The target is UDP-N-acetylglucosamine 2-epimerase from Campylobacterales, possibly just one domain of the enzyme. The binder is a nanobody, numbered sequentially along its chain rather than by an antibody scheme.

Target sequence: MKVCVITGTRAEYGLLYWLIKEFQNDDFFQVQIIATGMHLSPEFGLTYKEIEKEFKINKKIEILLSSDTPVGISKSMGLAQISFAEAYEELKPDLILVLGYRYEIFSAVSSAMICRIPVAHLHGGEATQGLIDEAIRHALT

Starting nanobody: DVQLQASGGGSVQAGGSLRLSCVASQNIRSMVVVGWYRQVPGSQRERVALIAVDRIEYAGSVEGRFTISRDNAKNSIYLQMNNLKPEDSAVYYCRAWKFRSYWGQGTQVTVSS

The predicted pose of the binder on its target:
């Protein structure tokens, strides 16, 4: 079973670490990793490099993080939506695994729904980063 | 941490049936994967059946004889085992995956010829 784990922040990776490792240790599962969001931002320290110390990243999906205005976020979600659809066609996952409520996670789930790929959504606590994260939480539940 | 309590094991003659139950301390709807594994002494644990979202997978040796199900309201995972064979004798463990995987304590199934 191909399990595609999507992570956009260092905090998400920290919560997913043991799950990824335990999937990798079970020969029934084939783990795929997509790194996106803050993982690919120099401002946040290119935290995808922490993932690469232990795991292969199958796709890096760069999105625009330079603006947190509604237009800037909407554009970043649009780019993410396109990139996830292409990544899913290439990787052909059997299951998508996501954590949290960031806008790039919403785009990943939206693309997976259109591609008819099952989604497992982990809830990594109730912390939100403003009204956008809260609205995404409600839309995804 | 997720705690899992497996039960429903016992002794049965070949061709008989048993139903295993596993009760979770947390809502099983939040689990990524739930399922059953089994172990014969001296061997590694082997996959029996898994539920991942809406997808169910069986080991080839049990397909058509065993049925995995879950009841989210009761936080329970079930394994209905029909047409049991002596080679199905093992300790059966439930497993649930959230931020890591968790194992039940196991329940013994013994099938006599």
């Amino acid at each position: 079973m191909k399990v595609c784990v999507i992570t956009g922040t260092r905090a998400e990776y920290g919560l997913l670490y043991w799950l990824i490792k335990e999937f990798q240790n079970d020969d029934f599962f084939q783990v795929q990793i997509i790194a996106t969001g803050m993982h690919l931002s120099p401002e946040f320290g290119l935290t995808y490099k922490e993932i690469e110390k232990e795991f292969k990243i199958n796709k890096k999906i760069e999105i625009l993080l330079s603006s947190d205005t509604p237009v800037g976020i909407s554009k970043s979600m649009g780019l993410a939506q396109i990139s996830f659809a292409e990544a899913y066609e290439e990787l052909k996952p059997d299951l998508i695994l996501v954590l949290g409520y960031r806008y790039e996670i919403f785009s990943a789930v939206s693309s997976a729904m259109i591609c008819r790929i099952p989604v497992a959504h982990l809830h990594g606590g109730e912390a939100t980063q403003g009204l956008i994260d809260e609205a995404i939480r409600h839309a995804l539940t | 941490d997720v705690q899992l309590q497996a039960s429903g094991g016992g002794s049965v003659q070949a061709g008989g049936s048993l139903r295993l139950s596993c009760v979770a301390s947390q809502n099983i709807r939040s689990m990524v994967v739930v399922g059953w594994y089994r172990q014969v002494p001296g061997s590694q644990r082997e996959r029996v059946a898994l539920i991942a979202v809406d997808r169910i997978e069986y080991a080839g040796s049990v397909e058509g004889r065993f049925t995995i199900s879950r009841d989210n309201a009761k936080n329970s995972i079930y394994l209905q085992m029909n047409n049991l064979k002596p080679e199905d004798s093992a300790v059966y463990y439930c497993r649930a995956w959230k931020f890591r995987s968790y194992w039940g304590q196991g329940t013994q199934v013994t099938v006599s010829s």

The target's site combines a helical face (L15, W18, L19, E22, F23), largely hydrophobic strands (M1, F29, L95, L97, L99, A120, L122) and loop residues such as D26, F28 and P118. All structures and effects on binding here are computed, and none is measured.

## Step 1: R100G

Q: What does R100G, in the binder's CDR3, do to the starting design?

A: Predicted binding is about the same. The arginine's salt bridge to target E22 disappears, and glycine only grazes L19 and E22. Hydrogen bonds from binder F99 and S101 also go, while binder V32 gains target F23. The salt bridge seems dispensable, but the start remains the working design.

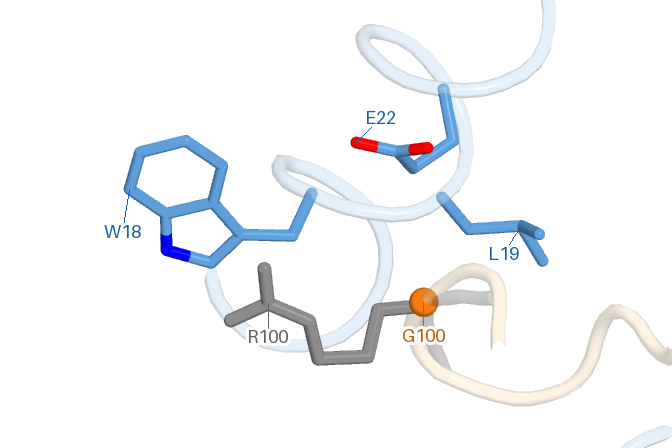
R100G near target W18, L19 and E22, with the old side chain gray, the new one orange and target residues blue. Dashes in these pictures mark polar contacts in a single prediction; the text follows the consensus of the predictions, so the two can differ.

## Step 2: S101A

Q: How does the neighboring mutation S101A fare?

A: It makes an equally good predicted binder and is not kept. Serine hydrogen-bonds to target E22, whereas alanine simply rests against it, and binder R100 loses its salt bridge. The serine hydroxyl appears optional.

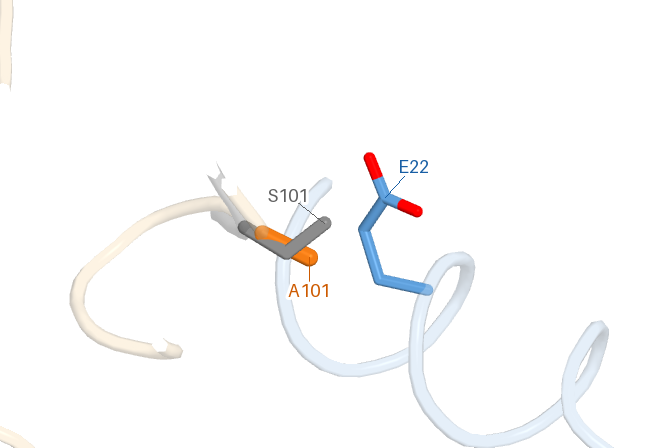
S101A beside target E22.

## Step 3: F99V

Q: What follows from F99V in CDR3?

A: The result is a poorer predicted binder. Phenylalanine packs against target L15, L99 and L122, and its backbone hydrogen-bonds to that of L19. Valine loses the bond and hardly reaches these leucines, so it is probably too short for this hydrophobic patch.

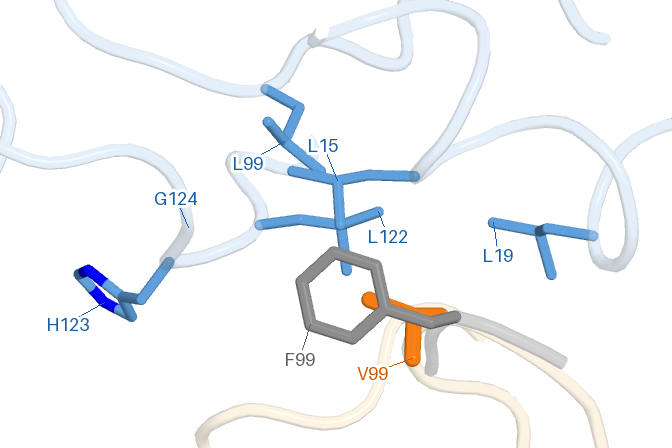
F99V among target L15, L19, L99 and L122.

## Step 4: F99M and S101K

Q: What happens when F99M and S101K come together?

A: This pair gives a far poorer predicted binder. The model cannot place the nanobody reliably, so there are no new contacts to compare with the old leucine packing and hydrogen bonds to target E22. This step alone cannot assign blame.

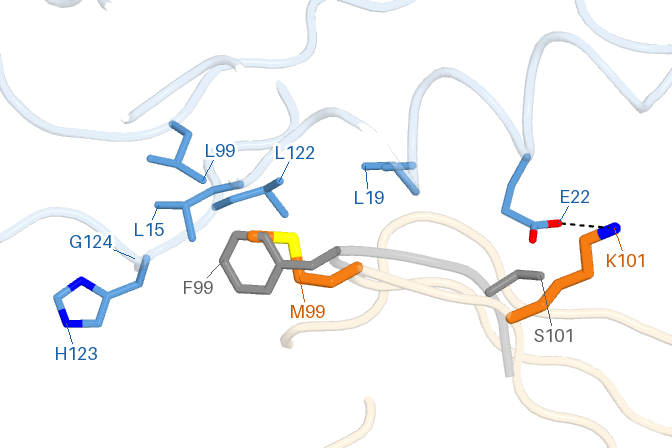
F99M and S101K with target L15, L19, E22, L99 and L122.

## Step 5: V53A

Q: Turning to CDR2, what does V53A do?

A: Predicted binding hardly changes, and the working design stands. Valine lies against target L95, P118 and A120, while alanine only brushes L95 and P118. The valine's packing apparently contributes little.

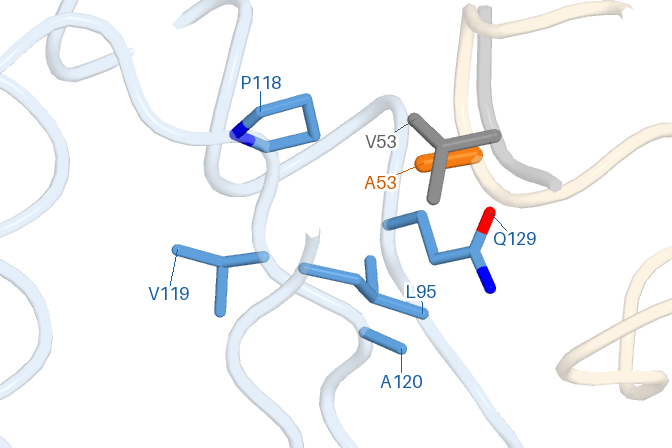
V53A near target L95, P118 and A120.

## Step 6: S101K

Q: How does S101K behave alone?

A: It is a far poorer predicted binder, again without a reliable pose. Lysine therefore suffices for a drop like that in step 4, leaving F99M unjudged. Although target E22 offers an opposite charge, a long side chain may not fit where serine and alanine do.

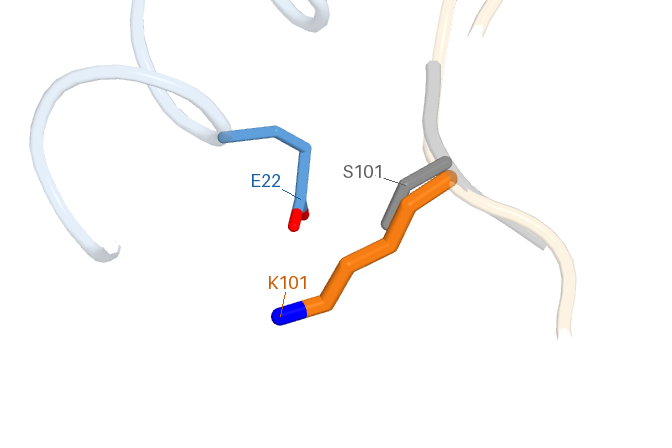
S101K beside target E22.

## Step 7: V53L

Q: What comes of V53L in CDR2?

A: Leucine makes a poorer predicted binder. It retains valine's contacts with target L95, P118 and A120 and adds V119. The contacts do not explain the loss, and touching more of the target evidently guarantees nothing.

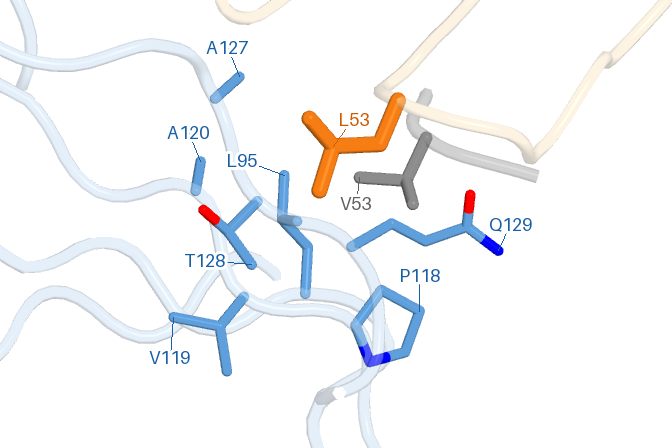
V53L with target L95, P118, V119 and A120.

## Step 8: V53Q

Q: And what about V53Q at the same position?

A: This is a better predicted binder and becomes the working design. Glutamine also adds target V119 to valine's contacts, and binder V32 gains target F23. Since leucine touches the same residues, the difference may lie in glutamine's slimmer, flexible chain or its polar tip.

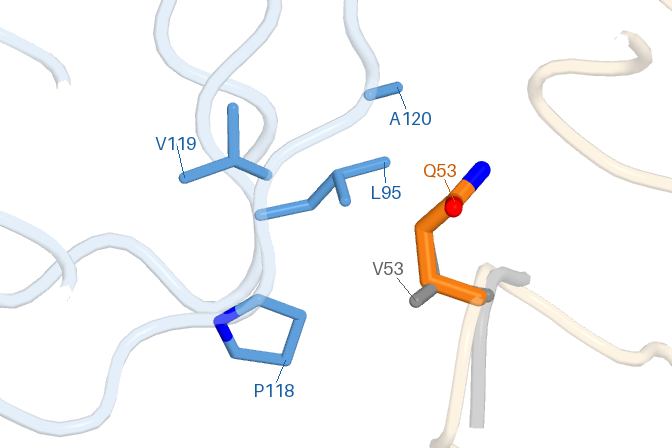
V53Q with target L95, P118, V119 and A120.

## Step 9: Q53Y

Q: How does the new working design respond to Q53Y?

A: It becomes a far poorer predicted binder, so glutamine stays. Tyrosine holds target L95 and P118 but loses V119 and A120, and binder V32 leaves target F23. New salt bridges from binder R47 to target D26 and D27 do not compensate. The ring may be too bulky to settle against the strand.

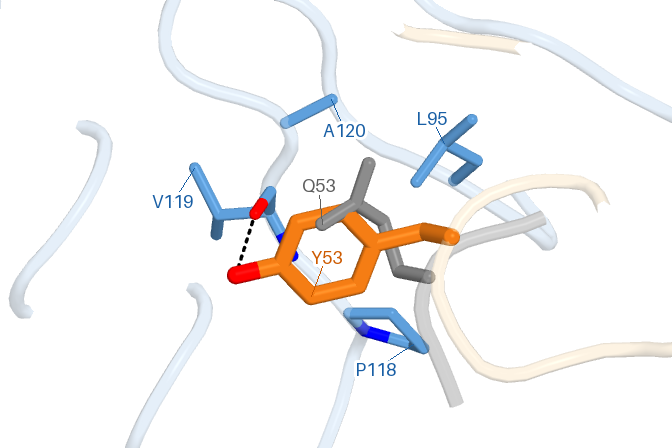
Q53Y with target L95, P118, V119 and A120.

## Step 10: L50F and F99W

Q: What is the effect of L50F in CDR2 with F99W in CDR3?

A: Together they yield a poorer predicted binder. Position 50 keeps target F29 but loses F28. Binder F99 by now also reaches target E126, A127 and L131; tryptophan gives up these and the backbone bond to L19, keeping L15, L99 and L122 and adding H123. Either enlargement could be responsible.

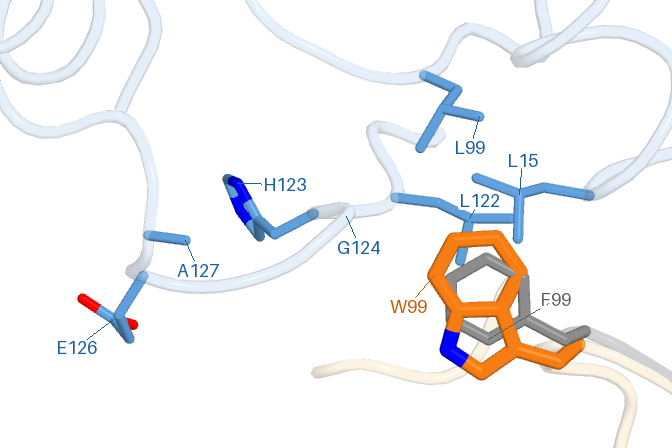
F99W with target L15, L99, L122, H123, E126 and A127.

## Step 11: E57Y

Q: What does E57Y in CDR2 bring?

A: It gives a better predicted binder and is carried forward. Glutamate and tyrosine both lie against target M1 and F28, but an aromatic ring plausibly suits these nonpolar partners better than a carboxylate. The gain comes even though binder R55 loses its salt bridge to target D94.

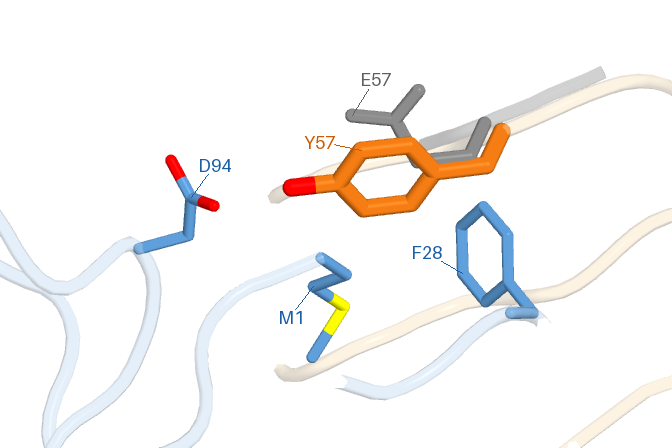
E57Y with target M1, F28 and D94.

## Step 12: W97F and R100Y

Q: How do W97F and R100Y, both in CDR3, fare?

A: The pair is a better predicted binder, and both mutations join the working design. Phenylalanine preserves tryptophan's contacts with target L19, E22, F23 and F29. Tyrosine trades arginine's salt bridge for packing on target W18 and E22. Binder K98 gains a salt bridge to target E126, while binder S101 loses its backbone bond to E22. Neither mutation can be credited alone.

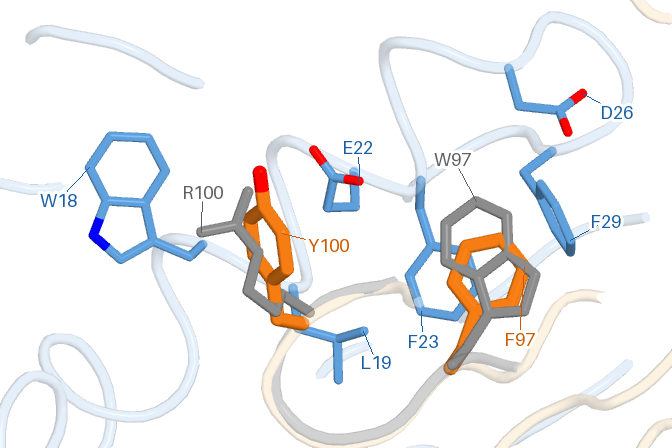
W97F and R100Y with target W18, L19, E22, F23 and F29.

## Step 13: S30K

Q: What does S30K do in CDR1?

A: Predicted binding stays level, so serine remains. It scarcely meets target L122 and E126, whereas lysine forms a salt bridge with E126. That glutamate already pairs with binder K98, so another partner may add little.

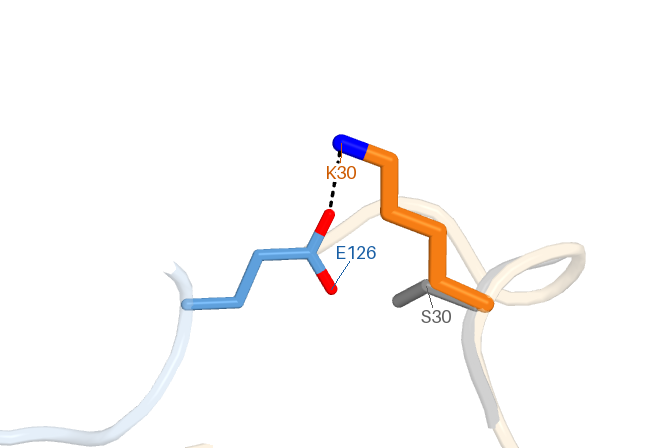
S30K beside target E126.

## Step 14: F97M

Q: Where does F97M in CDR3 lead?

A: It leads to a far poorer predicted binder. Methionine still touches target L19, F23 and F29 but loses E22. Binder V32 and V33 also lose target F23, and binder Y100 loses E22. A rigid aromatic ring may support the surrounding packing in a way a flexible chain cannot.

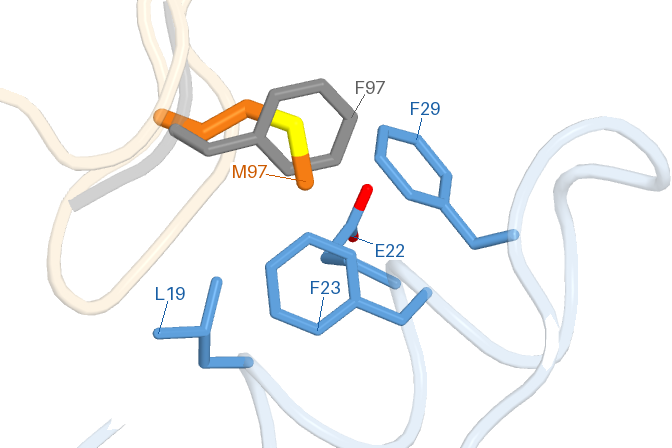
F97M with target L19, E22, F23 and F29.

## Step 15: F97I and Y100W

Q: What happens with F97I and Y100W together?

A: The outcome is a far poorer predicted binder. Isoleucine keeps only target F23 and F29, while tryptophan stays on W18 but swaps E22 for E134. Binder V32 and L50 lose target F23 and F29, respectively. This fits a need for a ring at position 97, though Y100W may share the blame.

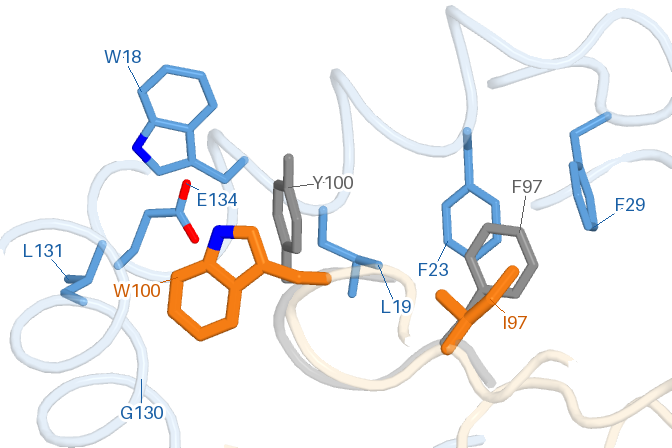
F97I and Y100W with target W18, L19, F23, F29 and E134.

## Step 16: L50F and Y102F

Q: What results from pairing L50F with Y102F in CDR3?

A: The design becomes a far poorer predicted binder. Position 50 now keeps target F28 but loses F29, and binder F99 slips off target L15. Neither residue at 102 steadily touches the target. L50F is suspect, since it bridges F28 and F29 in neither pairing, but it is never tested alone.

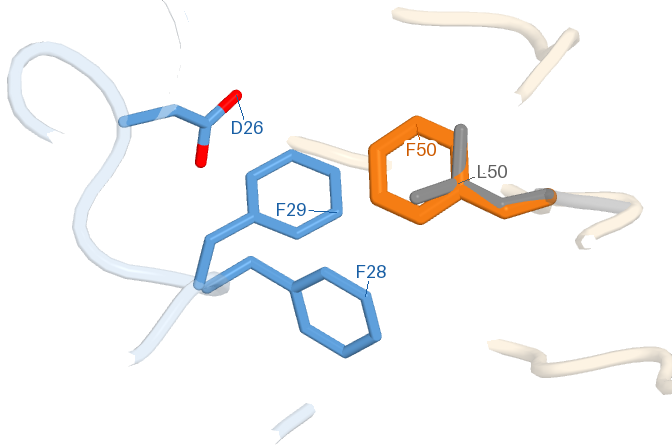
L50F with target D26, F28 and F29.

## Step 17: R95K

Q: How does R95K, at the base of CDR3, turn out?

A: Lysine makes a far poorer predicted binder. Arginine forms salt bridges with target E22 and D26, whereas lysine barely reaches D26, and packing shifts elsewhere. The charge is unchanged, so arginine's reach and broad guanidinium group probably matter.

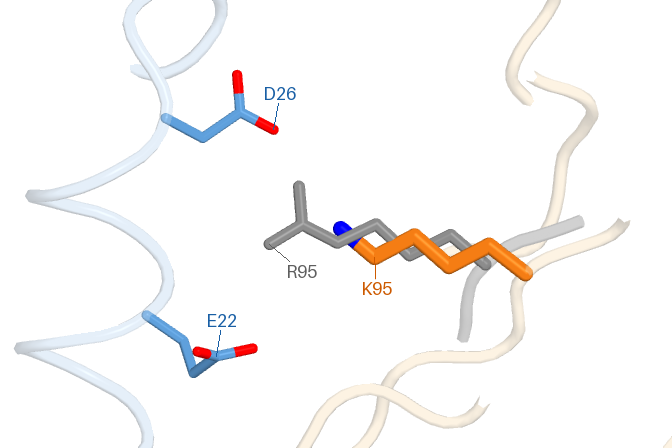
R95K with target E22 and D26.

## Step 18: K98Y and Y100G

Q: What do K98Y and Y100G do in CDR3?

A: They give a comparable predicted binder and are not adopted. Y98 packs on target L122 in place of lysine's salt bridge to E126, while glycine gives up tyrosine's packing on target W18 and E22. Either the lost contacts matter little or the new one offsets them.

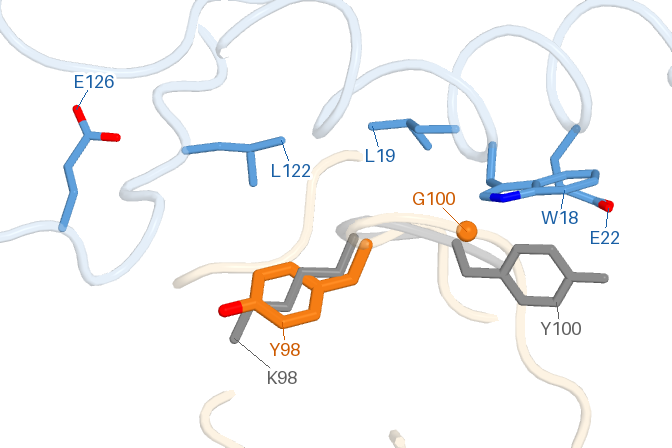
K98Y and Y100G with target W18, L19, E22, L122 and E126.

## What the predictions favor

The best design comes from step 12 and carries V53Q, E57Y, W97F and R100Y. It is a far better predicted binder than the start, with a confidently modelled interface.

Final nanobody: DVQLQASGGGSVQAGGSLRLSCVASQNIRSMVVVGWYRQVPGSQRERVALIAQDRIYYAGSVEGRFTISRDNAKNSIYLQMNNLKPEDSAVYYCRAFKFYSYWGQGTQVTVSS

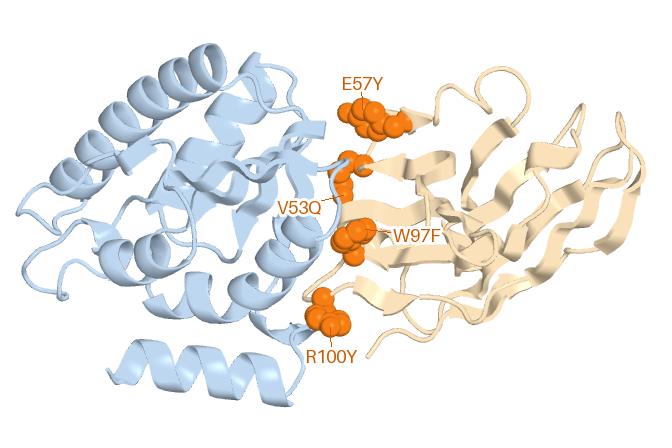
The final complex, with the target pale blue, the binder pale orange and side chains that differ from the start as orange spheres.

The predictions favor a CDR3 anchored by arginine at 95, spanning target E22 and D26, an aromatic ring at 97 against target L19, F23 and F29, and phenylalanine at 99 among the target's leucines. In CDR2 they favor glutamine at 53 along target P118 to A120, tyrosine at 57 on target M1 and F28, and, less certainly, leucine at 50. Binder position 100 looks tolerant, while 101 suits a small residue.

They disfavor lysine at binder positions 95 or 101, methionine at 97, valine at 99, and leucine or tyrosine at 53. Extra salt bridges bring no dependable predicted gain; this target appears to reward side chains whose shape fits its hydrophobic surface, together with a well-placed arginine.